The target is an XRE family transcriptional regulator from Paenibacillus.

Target sequence: MTRIQFRLVEARKKNGLTPNQVSEATGIDMRTLSGLEKGVLRPDPEKLSKLAKLYEVSVDWLRGHINNPKTTLSEDEKAAANAITSYDLAAFLEQPFEHNGKPLNREAKKKLYVMAQLLLDQDD

Starting minibinder sequence: PSLEEQLYRLMAALEYRRYREWEARNGPSPEEFRRRMRRMKRDFRRFMRLARRLLDEGDEDVIAELA

Backbone model:
């Protein structure tokens, strides 16, 4: 397993960033960054999230769980996600769609929205 | 677009929002997103059955079954 400190150094250098630039962009102080890259410190989830976002890599890659640092969503997955990122109850209620040739009324749409949320909330 | 297509988009949108909330706490993870989307796709057939019971049969008990 590749250790996180080595992937942190690799990702920073691939982005052409100095430790000081990373510190200014993330708010993580230079001593902490040095400790993370030397393996003396382990990043908490917040710091890992900030570094992953800055370096444009997945948290899974930084942790050594996968081998491809640039693994991203497929173009279809990205398109679906971006087209619906603001998809909320208000937007859903405003969209026209039909059932059996008749427009769904607002109450039916609200019930469908609640049902979808409840189903997704169920753990197995 | 059909009702099925519109409801699929609804479920996909909701799961994406749930992933973004998870991501804010845990960092970006395409593997977690894919896992969630696969689960959502498996659940979608059940959702459609319940949606048709609500819309075609007026069966309000479907909501209680999910709660």
């Amino acid at each position: 397993m590749t250790r996180i400190q080595f992937r942190l150094v690799e990702a920073r250098k691939k982005n052409g960033l100095t430790p000081n630039q990373v510190s200014e962009a993330t708010g993580i102080d230079m001593r902490t960054l040095s400790g993370l890259e030397k393996g003396v410190l382990r990043p908490d989830p917040e710091k890992l999230s900030k570094l992953a976002k800055l370096y444009e890599v997945s948290v899974d890659w930084l942790r050594g769980h996968i081998n491809n640092p640039k693994t991203t969503l497929s173009e279809d997955e990205k398109a679906a996600a971006n087209a619906i990122t603001s998809y909320d109850l208000a937007a859903f209620l405003e969209q026209p769609f039909e059932h059996n040739g008749k427009p769904l009324n607002r109450e039916a749409k609200k019930k469908l929205y609640v049902m979808a949320q409840l189903l997704l909330d169920q753990d197995d | 677009p059909s009702l099925e297509e519109q409801l699929y988009r609804l479920m996909a949108a909701l799961e994406y929002r749930r992933y973004r909330e998870w991501e804010a706490r845990n960092g970006p993870s395409p593997e977690e997103f894919r896992r969630r989307m696969r689960r959502m796709k498996r659940d979608f057939r059940r959702f459609m059955r319940l949606a048709r019971r609500l819309l075609d049969e007026g069966d309000e008990d479907v909501i209680a079954e999910l709660a």

All structures and changes in binding described here are computed predictions, and none has been checked by experiment.

What does L3Q+L10R+R39S do to the starting design? It is expected to reduce affinity sharply. In the binder's first helix, L3 originally rests against target F97 and H99, and L10 against target F92, Y113 and A116, while R39 in the second helix has no stable partner. The variant cannot be placed reliably, perhaps because polar and charged groups replace leucines on a largely nonpolar surface.

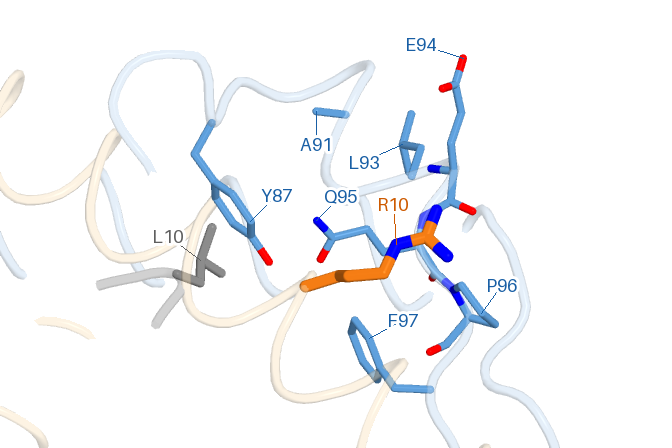
L10R near target Y87, P96 and F97, overlaid on the earlier pose, with the old side chain gray, the new one orange and target residues blue. These views use one predicted model apiece and draw its polar contacts as dashes; only those that persist from model to model count as bonds in the text.

How does L7I+E15I+M40A compare? Predicted affinity is essentially unchanged, so the starting sequence remains the working design. In the first helix, position 7 trades target L112 for F97, and I15 settles against target L120, which E15 only grazed. In the second, shortening M40 gives up most of its contact with L120. These gains and losses may cancel.

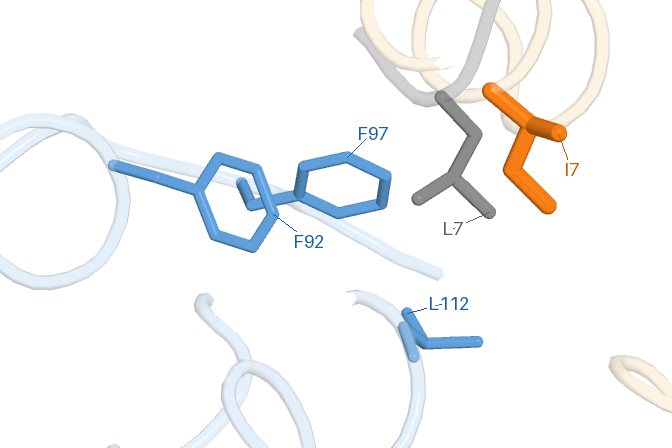
L7I with target F92, F97 and L112.

What happens with A13Y+F33R+L66S? The calculation disfavors it. Y13 keeps the alanine's contacts with target I84 and Y87, and R33 replaces packing on target L73 and E77 with a salt bridge to E77. In the third helix, S66 loses the leucine's hold on target M115, L118 and L119. The binder shifts, and lost nonpolar contact is a plausible cost.

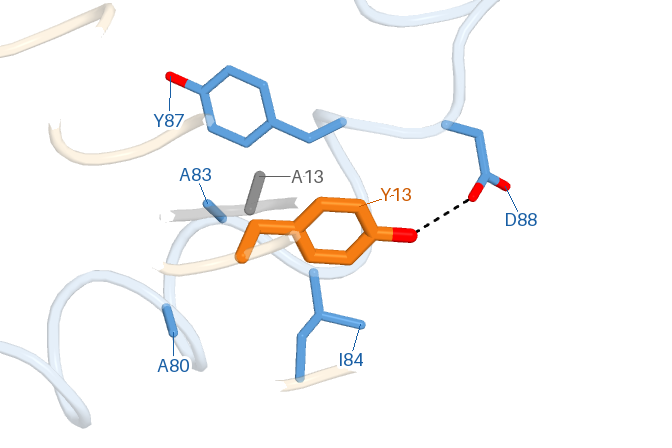
A13Y with target A80, I84 and Y87.

How does L10F+A51V+D56T fare? It is expected to reduce affinity. F10 retains the leucine's partners and adds target Y87, while V51 in the second helix presses more closely on target L112. However, T56 loses the aspartate's hydrogen bond to target H99, and binder L14 and L55 lose some packing. Larger side chains may be disturbing their neighbors' fit.

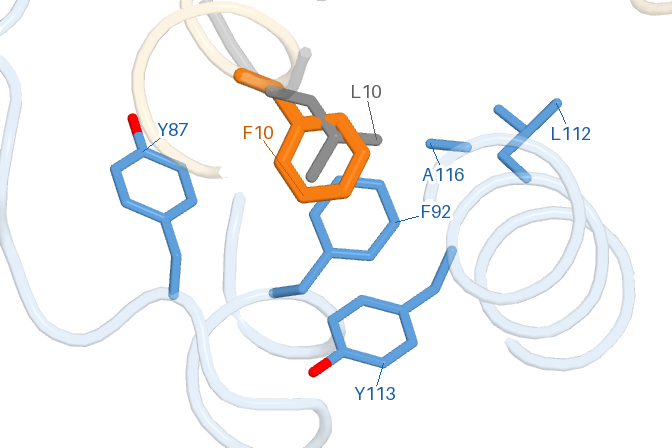
L10F with target Y87, F92, Y113 and A116.

What is the effect of A13G+M37F+F47M? It is expected to enhance affinity and becomes the working design. M47, in the second helix, keeps the phenylalanine's contacts with target M115, A116 and L119 and also reaches L112, perhaps because a flexible chain follows this surface better than a ring. G13 gives up most of the alanine's packing, and position 37 has no lasting contact before or after. No mutation can be credited individually.

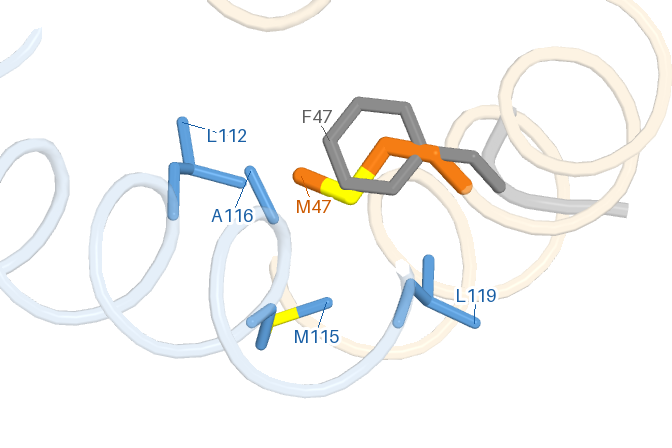
F47M with target L112, M115, A116 and L119.

What follows from E23K+R42D+L66K? This variant is disfavored by the calculation. Binder positions 23 and 42 have little contact with the target in either form. K66 abandons the patch formed by target M115, L118 and L119, and the binder again shifts. As with serine, a polar side chain seems poorly suited to this patch.

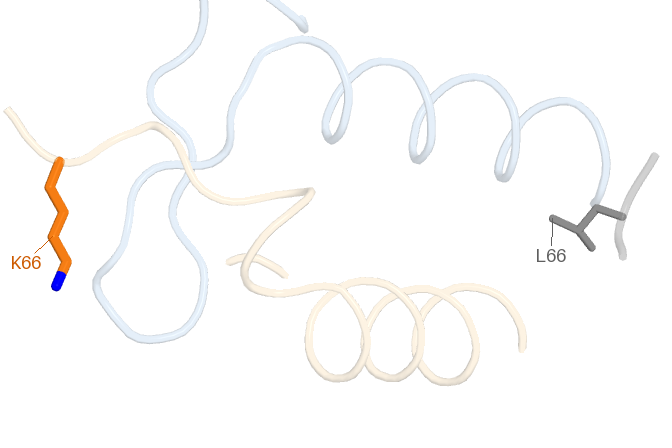
L66K with the old binder overlaid on the new pose, where no target residue is near enough to be drawn.

How does Q6K+R39D+D43A perform? The calculation rates it about level, and the working design stays. K6, in the first helix, keeps contact with target F97 and adds hydrogen bonds to target Q95 and the P96 backbone. In the second helix, A43 removes a negative charge near target D123 and packs against L119. D39, though, forfeits the salt bridge that R39 now makes with target D124, possibly offsetting those gains.

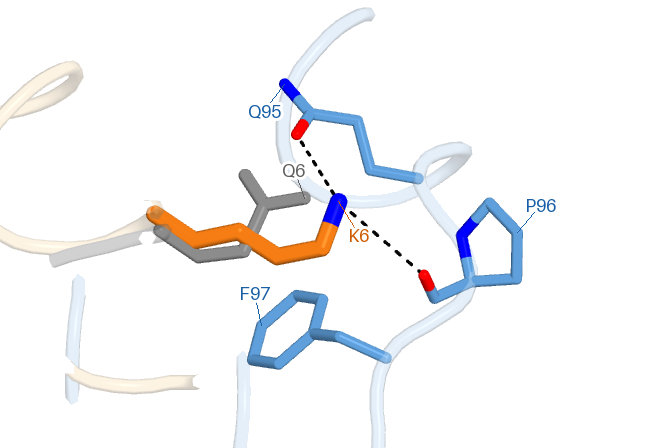
Q6K with target Q95, P96 and F97.

What about R18E+E23L+R34T? A large drop in affinity is predicted, and no dependable pose emerges. In the working design, R18 in the first helix lies against target L120 and pairs with D121 and D124, while R34 in the second pairs with target E77. E23 is peripheral. Removing both arginines and bringing glutamate toward the target's aspartates probably spoils the charge match.

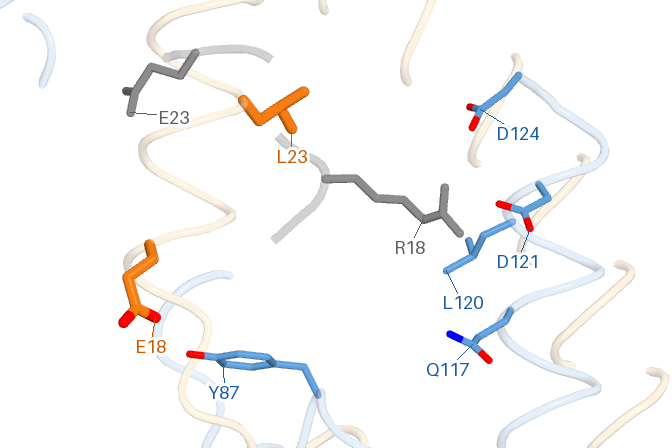
R18E and E23L overlaid on the earlier pose, with target L120, D121 and D124.

Where does L10A+L14F+P28V lead? The calculation strongly disfavors it. A10 keeps target F92 but no longer reaches Y113 or A116. F14, a helical turn away, adds those residues and Q117 to its contact with target L120, yet this apparently does not compensate. In the loop after the first helix, V28 loses the backbone hydrogen bond between P28 and target V59.

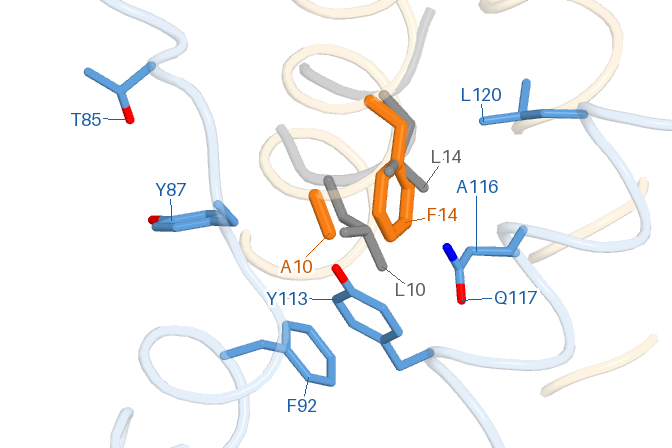
L14F and L10A with target F92, Y113, A116 and L120.

What does P1W+E31N+M40Y bring? It is expected to reduce affinity. The binder's first residue only brushes the target either way, and N31 in the second helix removes a like charge near target D60. Y40 loses the methionine's contact with target L120, while binder P28 and S29 lose hydrogen bonds and R39 its salt bridge. Since alanine at 40 appeared in a neutral variant, tyrosine's bulk may matter more than the lost packing.

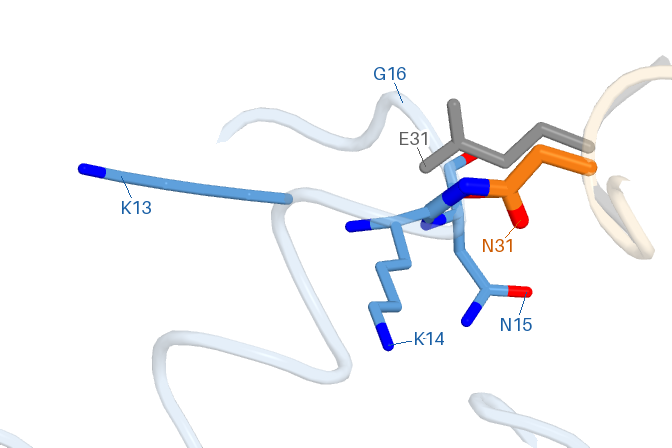
E31N with target K14 and N15, the old binder overlaid on the new pose.

How is R9T+R18F+E60L judged? It is expected to reduce affinity greatly, and its placement is uncertain. Beforehand, binder R9 leans on target I84, R18 pairs with target D121 and D124, and loop residue E60 pairs with target K111. Phenylalanine and leucine cannot form salt bridges, which may explain much of the decline.

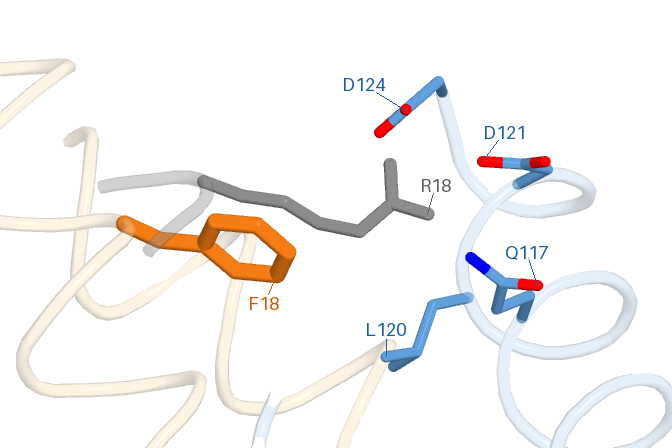
R18F overlaid on the earlier pose, with target L120, D121 and D124.

What comes of L7F+L14S+L66I? It is heavily disfavored by the calculation. The replaced leucines meet target L112 (from position 7), L120 (from 14), and M115, L118 and L119 (from 66). Small, polar serine is an unlikely substitute on such a surface, but without a trustworthy pose the effects of the mutations cannot be separated.

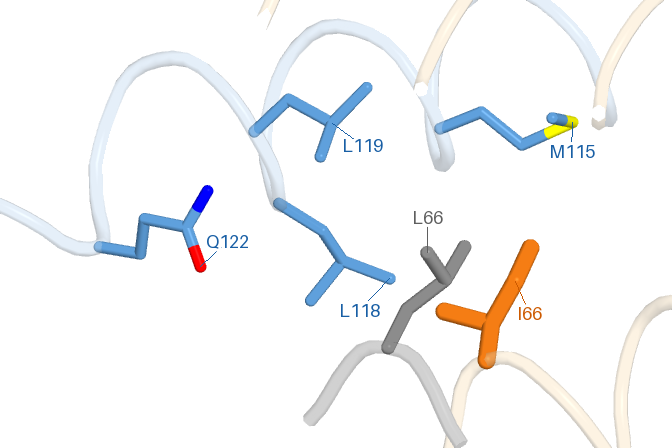
L66I with target M115, L118, L119 and Q122.

How does R17K+D43K+F44L turn out? The calculation favors it, and it becomes the working design. D43 sat near the like charge of target D123, whereas K43 forms a salt bridge with target D124, packs on L119 and hydrogen bonds to the L119 and Q122 backbones. This charge reversal is a likely contributor, even though binder R18 and R39 lose their pairing with D124. K17 still touches target Y87 but lacks the arginine's hydrogen bond, and position 44 stays out of steady contact.

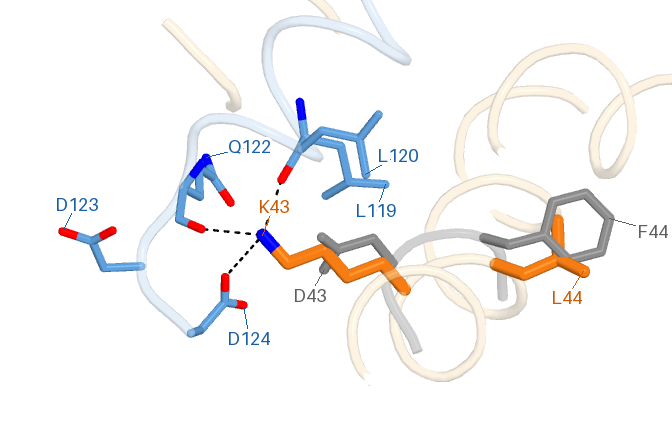
D43K and F44L with target L119, Q122, D123 and D124.

What does L7R+R34F+M40F do? Predicted affinity falls steeply, with no reliable binding arrangement. In the working design, L7 rests on target F97, M40 rests on target L120, and R34 only skims target E77. A charge at nonpolar position 7 could be costly, as could another bulky ring at 40.

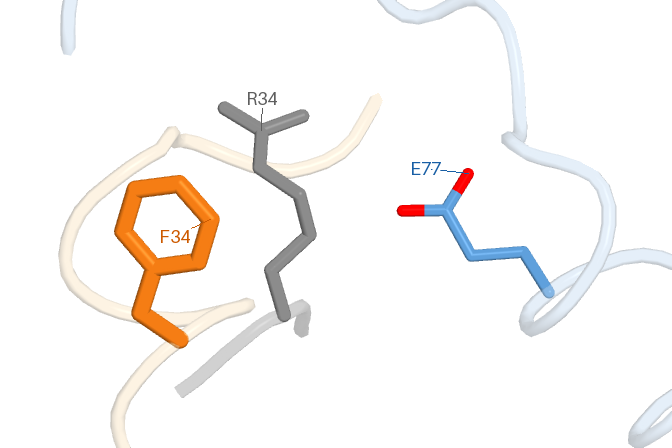
R34F overlaid on the earlier pose, with target E77.

What is the result of Q6M+Y16F+A51W? It is expected to reduce affinity. M6 adds contact with target F92 but loses the glutamine's hydrogen bond to the target E98 backbone. F16 moves from target A80 and I84 to A81. W51 reaches target H99, while binder L3 and L7 come away from target F97, suggesting that the large ring crowds this region.

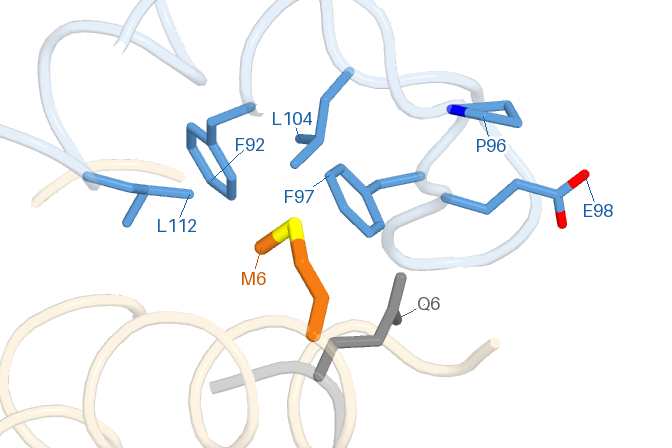
Q6M with target F92, F97 and E98.

How does G13A+F33L+L66F compare? It is expected to enhance affinity and is carried forward. Restoring A13 recovers packing on target Y87, while L33 keeps target E77 but releases D76. F66 covers target L118, L119 and Q122, giving up the leucine's contact with M115 and its backbone hydrogen bond to Q122. A broad ring may suit this patch, although the gain belongs to the mutations together.

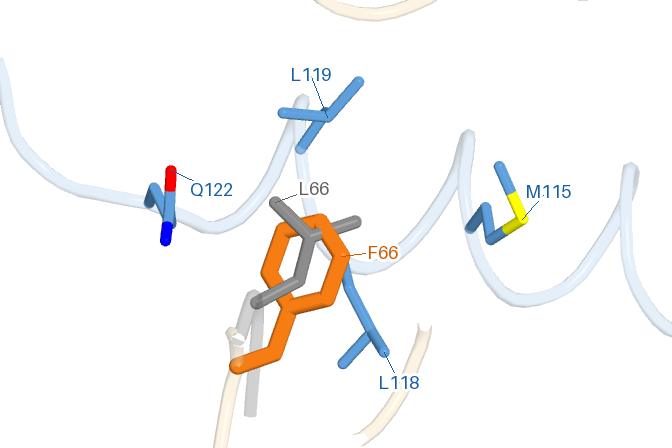
L66F with target M115, L118, L119 and Q122.

This is the best design overall. It carries R17K+F33L+M37F+D43K+F44L+F47M+L66F, has a confidently modelled interface, and is predicted to bind far more strongly than the starting design.

Final sequence: PSLEEQLYRLMAALEYKRYREWEARNGPSPEELRRRFRRMKRKLRRMMRLARRLLDEGDEDVIAEFA

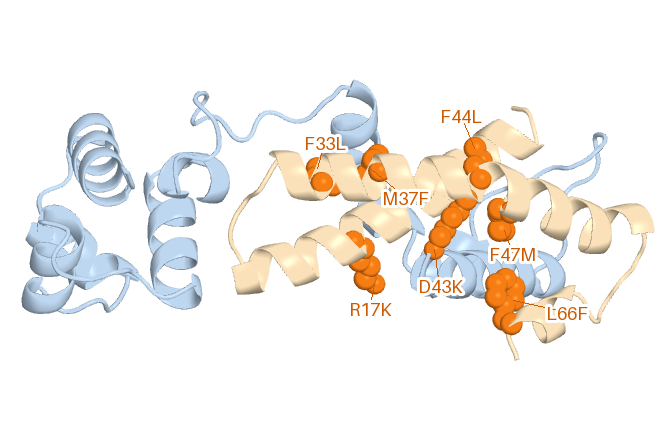
The final complex, with the target pale blue, the binder pale orange and side chains that differ from the start as orange spheres.

The predictions favor a nonpolar core with matching charges around it, though every variant combines mutations, so preferences at single positions are inferences. Binder L3, L7, L10 and L14 cover target F92, F97, L112, Y113, A116 and L120. M47, L50, L54, V62, I63 and F66 extend that cover along the target helix from K111 to L119. Leucine appears best among the residues tried at 10 and 14, with a small residue at 13, methionine at 47 and a large nonpolar side chain at 66.

Around this core, the calculation favors positive side chains at binder positions 18 and 43, facing target D121 and D124. The final model also pairs binder K17, K41 and E60 with target D88, D76 and K111, respectively, and keeps hydrogen bonds from binder Q6 to the target E98 backbone and from binder D56 to target H99.

The predictions argue against arginine at binder positions 7 or 10, polar residues at 14 or 66, replacing R18 or R34, aromatic rings at 40, and enlarging A51.